# Shaping a minibinder against a luteovirus coat protein

Target, the coat protein of Peach associated luteovirus: MPTKKGKGKGKKGKKNGKGRNSGANAKSVVVNVQSGGRGRTGRSAPGGNRVAGSGPGDHSNRFSFTVDDLHSASSGILKFGPNLSQYANFSNGILKSFHEYKITNLTVKYVSYASSTTSGAFAIEIDTSRKQTDLKSRIISFPVSKGFSRGFQARVLRGLLWHPTSEDQFWLVYKGNGKSTDIAGQFVISFNVNFQGPC

Starting binder, 82 residues long: HLSKAEREREKRKAKAIKKMKKAFKPAFQQQKDQVLRNLKKKAKGQGISPDGPEVKAAYQEFKQEVAAGEKKLLRQYKRQLD

The binder lays two helices across the target. Its F24, F28, L73 and Y77 cover a hydrophobic patch formed by the target's F63, I94, F98, F195 and P198. Nearby, helix 1 makes hydrogen bonds to target S64, Y87 and N89, while helix 2 does so with target H59, S60 and N61.

All structures and binding outcomes here come from computation, not experiment.

## Along helix 1 and the end of helix 2

Binder N38 only grazes target T66. What happens with the mutation N to A at position 38?

Result: The predicted effect is strongly positive, and this mutant becomes the running best. A38 sits lightly against target V33, T66, Y113, Q186 and V188. Alanine favors a helix and probably fits here without the cost of burying a polar amide.

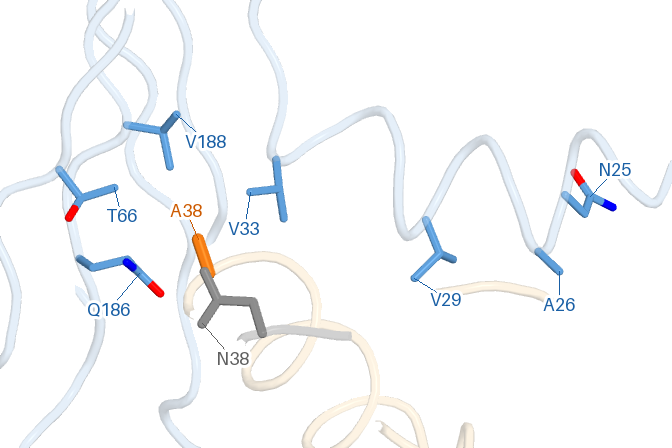
N to A at position 38 near target V33, T66, Q186 and V188, with the old side chain gray, the new one orange and target residues blue. Dashes in these pictures mark polar contacts in a single prediction; the description keeps to bonds found in a majority of the models.

Binder Q46 rests on target V29, and binder Y77 on target F98 and P198. How does a mutant fare with Q to Y at position 46 and Y to L at position 77?

Result: The pair has a large negative predicted effect and is dropped. Both new side chains keep those partners, but binder L73 loses target F98. Leucine may cover the patch less well than tyrosine, though neither mutation is tested alone.

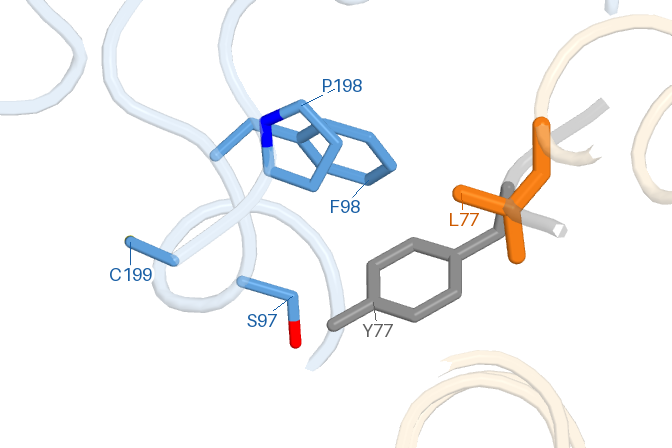
Y to L at position 77, beside target F98, P198 and C199.

Binder G45 has no steady partner, while Q80 touches target P198 and hydrogen-bonds to the backbone of target F195 and G197. What follows from G to H at position 45 with Q to M at position 80?

Result: A positive predicted effect makes this the running best. H45 meets target Y113, and M80 gives up the hydrogen bonds to lie against target F98 and P198. Either added contact with an aromatic ring could be responsible.

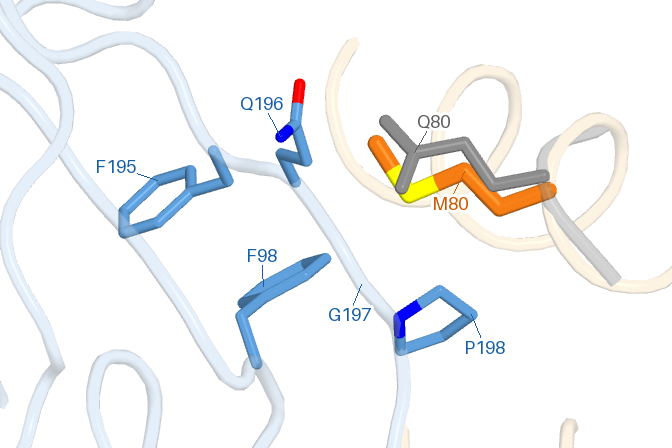
Q to M at position 80, with target F98, F195, G197 and P198.

Binder V35 makes no lasting contact with the target. Does V to M at position 35 matter?

Result: The predicted effect is neutral, so valine stays. M35 reaches target V33 and Q34, but binder P26 loses a backbone hydrogen bond to target N89 and binder L39 leaves target V31, perhaps cancelling the gain.

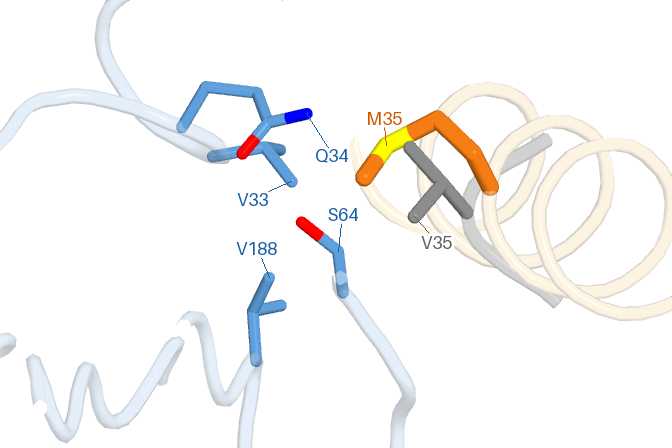
V to M at position 35, near target V33, Q34, S64 and V188.

Binder F24 covers target I94, S97 and F98; Q31 touches target F63 and S64, bonding to the latter's backbone; V35 lacks a steady partner; and F62 meets target Q34. What comes of combining F to M at position 24, Q to E at position 31, V to M at position 35 and F to Y at position 62?

Result: Together their predicted effect is positive, and all four enter the running best. E31 adds a hydrogen bond to target Y87, M35 settles on target S64, F65 and V188, Y62 adds target R38, and M24 keeps only target I94. A carboxylate suits a tyrosine hydroxyl, and flexible methionine suits a nonpolar surface, but no single mutation can take the credit.

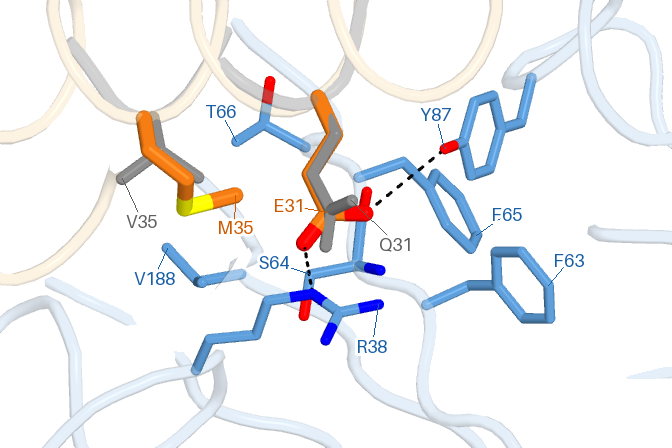
Q to E at position 31 and V to M at position 35, with target S64, F65, Y87 and V188.

Near the binder's C terminus, L81 leans on target P198. What does L to F at position 81 do?

Result: With a neutral predicted effect, the running best stands. F81 touches the same proline, so the ring seems to find nothing more to cover.

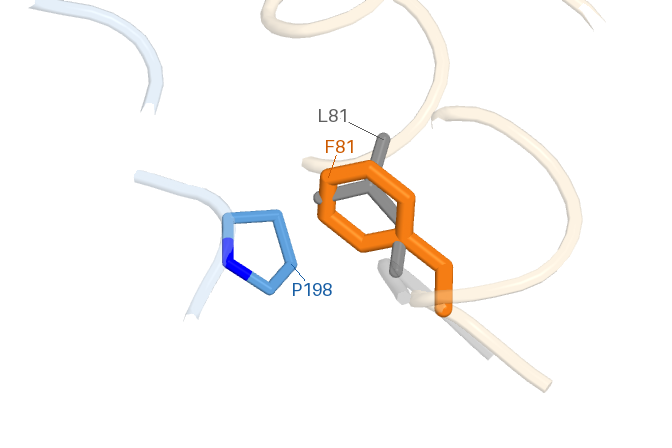
L to F at position 81, next to target P198.

## Around the target's loops

Binder A27 nestles against target N89 and I94, its backbone bonded to target Y87. Binder H45 touches target Y113 and bonds to its backbone. How do A to Y at position 27 and H to M at position 45 play out?

Result: The predicted effect is strongly negative, and neither is kept. The binder shifts, Y27 retains only target N89, and M45 has no steady contact. Crowding at position 27, loss of the histidine's contacts, or both may be the cause.

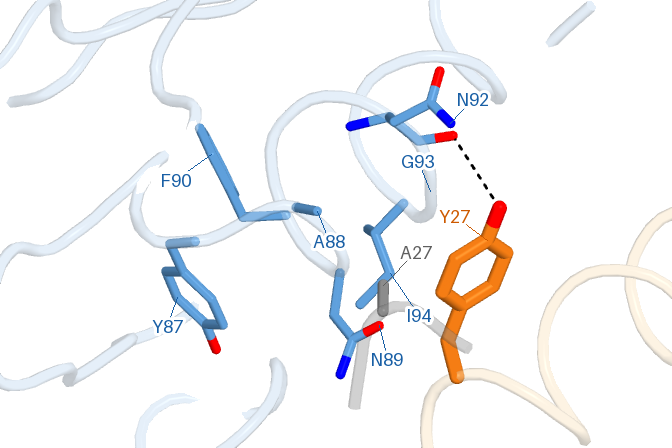
A to Y at position 27, among target Y87, N89 and I94.

Binder M20 touches target F98, Q30 hydrogen-bonds to target N89, Y62 meets target Q34 and R38, and K72 forms a salt bridge with target D58. What about M to Y at position 20, Q to T at position 30, Y to T at position 62 and K to E at position 72?

Result: This mutant cannot be placed reliably on the target and is set aside, its predicted effect strongly negative. Glutamate might repel target D58, but with four mutations and no trustworthy structure, that is conjecture.

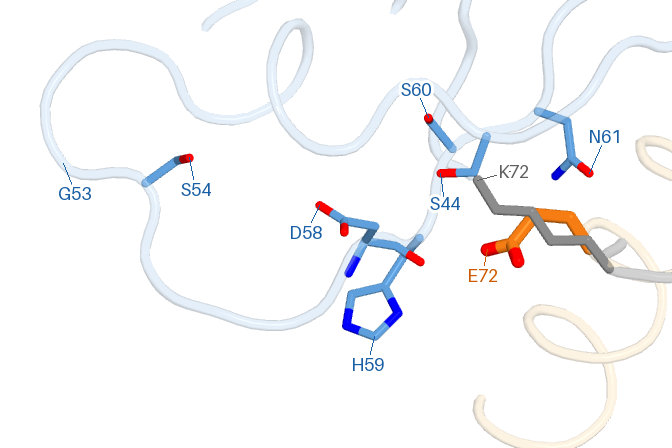
K to E at position 72, with target G53, D58 and S60.

Binder A38 brushes target V33, Y113 and Q186, while E54 rests on target A26. Where do A to T at position 38 and E to F at position 54 lead?

Result: Their predicted effect is neutral, leaving the running best unchanged. T38 hydrogen-bonds to target Q186 and F54 adds target G23. Binder M35 loses its packing, however, which may offset those gains.

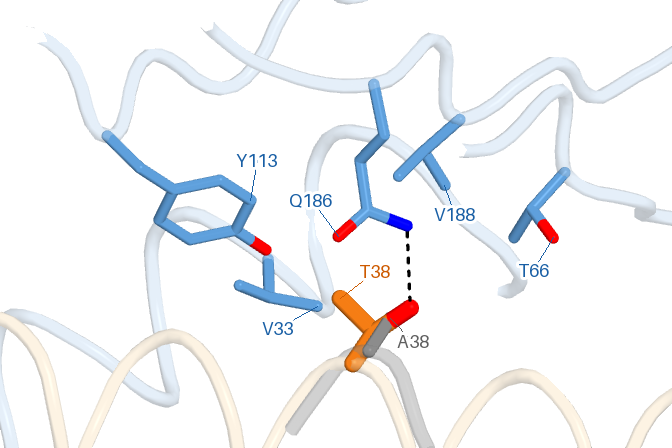
A to T at position 38, near target V33, Q186 and V188.

Binder A27 sits against target N89 and I94, Q34 against target F65 and T66, H45 against target Y113, and Q76 bonds to target N61. What is the effect of A to L at position 27, Q to Y at position 34, H to V at position 45 and Q to Y at position 76?

Result: A large negative predicted effect rules this mutant out. The binder adopts a different pose, in which L27 reaches target F63 and Y76 bonds to the backbone of target F195, but Y34 merely skims target V188 and V45 lacks a steady partner. Again, bulk at position 27 coincides with losing H45, so their roles cannot be separated.

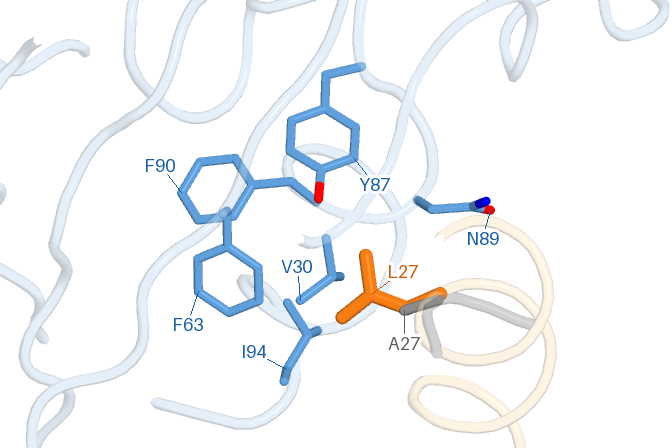
A to L at position 27, with the old binder overlaid on the new pose near target F63, Y87, N89 and I94.

Binder P26 touches target N89, and I48, in the binder's loop, grazes target S22 and V29. Do P to N at position 26 and I to M at position 48 make a difference?

Result: Neither is carried forward, as the predicted effect is neutral. N26 keeps target N89 and M48 lies against target V29, suggesting that these positions tolerate some variety.

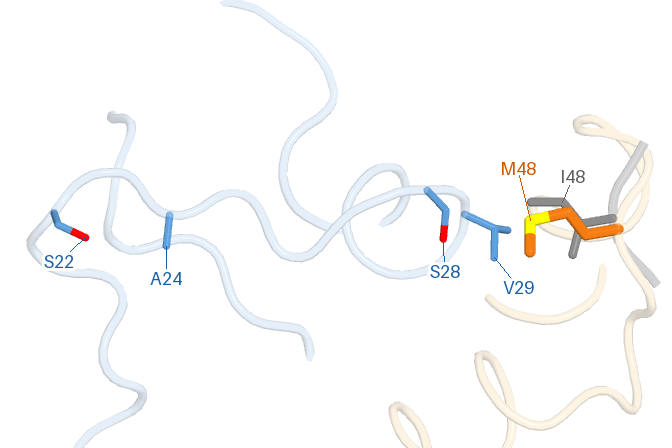
I to M at position 48, beside target S22 and V29.

## The hydrophobic patch and the middle of helix 1

Binder Y77 lies on target F98 and P198 and hydrogen-bonds to the backbone of target C199. What happens with Y to F at position 77?

Result: The predicted effect is strongly negative, with no dependable bound arrangement, and tyrosine stays. Only a hydroxyl is removed, so its hydrogen bond probably helps anchor helix 2. The earlier leucine lacks that group too.

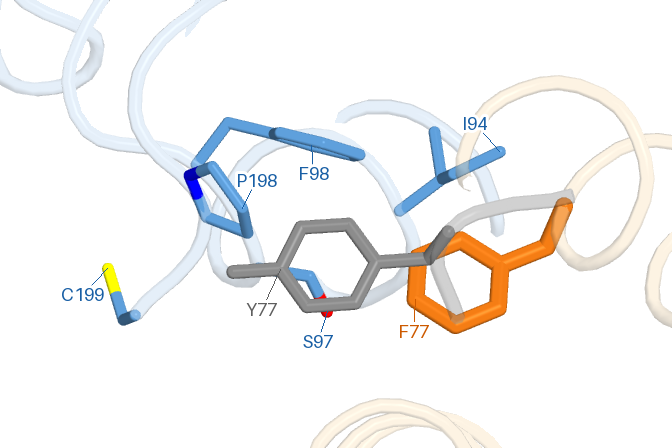
Y to F at position 77, with target F98, P198 and C199.

Binder F28 covers target F63 and I94, V66 has no steady partner, L73 touches target N61, I94 and F195, and Q76 meets target H59 and N61. How does the binder respond to F to I at position 28, V to Q at position 66, L to N at position 73 and Q to L at position 76?

Result: The mutant is discarded for a large negative predicted effect. In a shifted pose, I28 loses steady contact, Q66 and N73 meet target N89, and L76 moves onto target I94 and F195. Shrinking one hydrophobic side chain and making another polar plausibly unsettles the core of the interface.

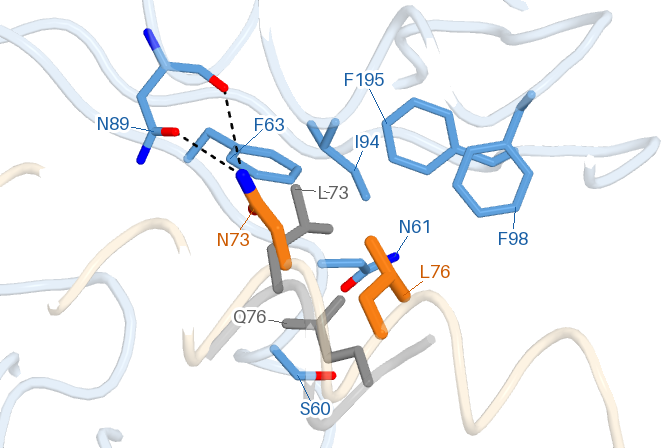
L to N at position 73 and Q to L at position 76, near target N61, N89, I94 and F195.

Binder P26 rests on target N89, and A38 lightly contacts target V33, Y113 and Q186. What do P to L at position 26 and A to V at position 38 bring?

Result: The running best holds, because the predicted effect is neutral. L26 keeps the same partner and V38 fits against target V33 and V188, while binder H45 loses its hydrogen bond. Like threonine, valine appears small enough for position 38.

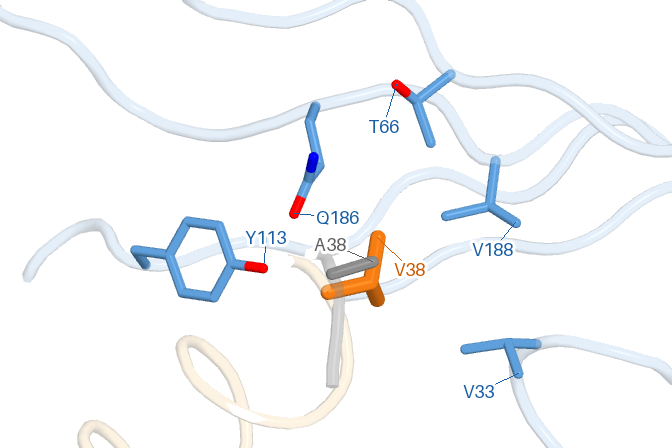
A to V at position 38, among target V33, Y113 and V188.

Binder Q30 bonds to target N89, M35 covers target S64, F65 and V188, K42 touches target N32, V33, V111 and Y113, and K56 has no steady partner. What follows from Q to E at position 30, M to F at position 35, and K to Q at positions 42 and 56?

Result: This set is neutral in predicted effect and is not adopted. E30 preserves the hydrogen bonds, F35 turns to target V33 and Q34, Q42 keeps target V111 and Y113, and Q56 remains unengaged. Contacts seem mostly to be conserved or exchanged.

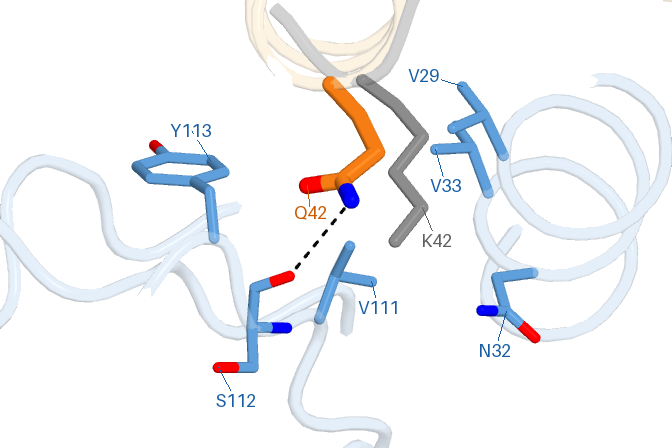
K to Q at position 42, with target V29, V111 and Y113.

Binder A38 skims target V33, Y113 and Q186, K41 forms a salt bridge with target D69, E54 touches target A26, and L73 sits on target N61, I94 and F195. How do A to L at position 38, K to R at position 41, E to K at position 54 and L to S at position 73 fare?

Result: The predicted effect is strongly negative, no reliable pose emerges, and the running best is retained. Serine may leave the hydrophobic patch poorly covered, as asparagine may have, or leucine may crowd position 38. No contacts are available to decide.

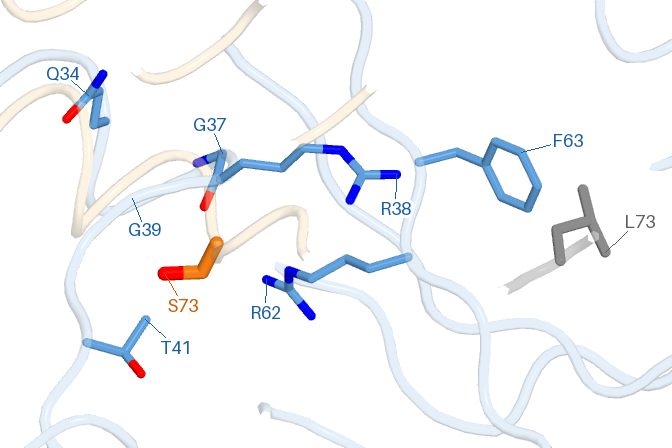
L to S at position 73, with the mutant overlaid on the earlier design's pose near target R38, R62 and F63.

## The whole interface

The best design overall: HLSKAEREREKRKAKAIKKMKKAMKPAFQQEKDQMLRALKKKAKHQGISPDGPEVKAAYQEYKQEVAAGEKKLLRQYKRMLD

It carries A38, H45, M80, M24, E31, M35 and Y62. Relative to the start, their combined predicted effect is strongly positive, and the interface is modelled with confidence.

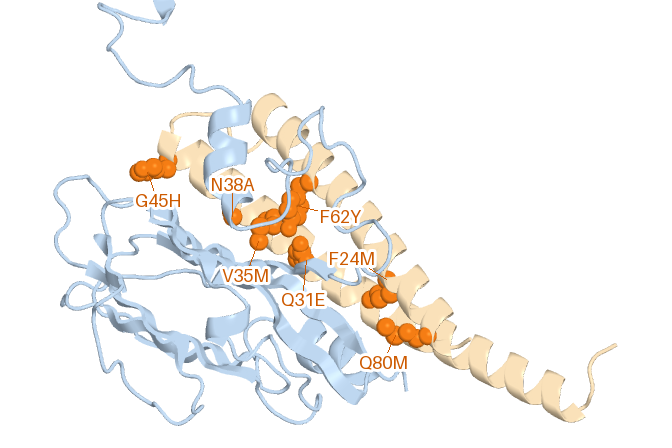
The final complex, with the target pale blue, the binder pale orange and side chains that differ from the start as orange spheres.

The predictions favor nonpolar cover for the target's F63, I94, F98, F195 and P198, supplied by binder M24, F28, L73 and M80. The clearest single requirement is tyrosine at binder position 77, offering both a ring and a hydroxyl. Position 38 favors a small side chain: alanine is well ahead of asparagine, and threonine and valine appear tolerated.

Around that core, the favored design pairs binder Q30 with target N89, E31 with target Y87 and H45 with target Y113, while binder K41 and K72 face the target's acidic D69 and D58. The predictions argue against replacing Y77. Less certainly, because these mutations come in groups, they also discourage bulk at position 27, losing H45, reversing the charge at 72 and placing a polar side chain at 73.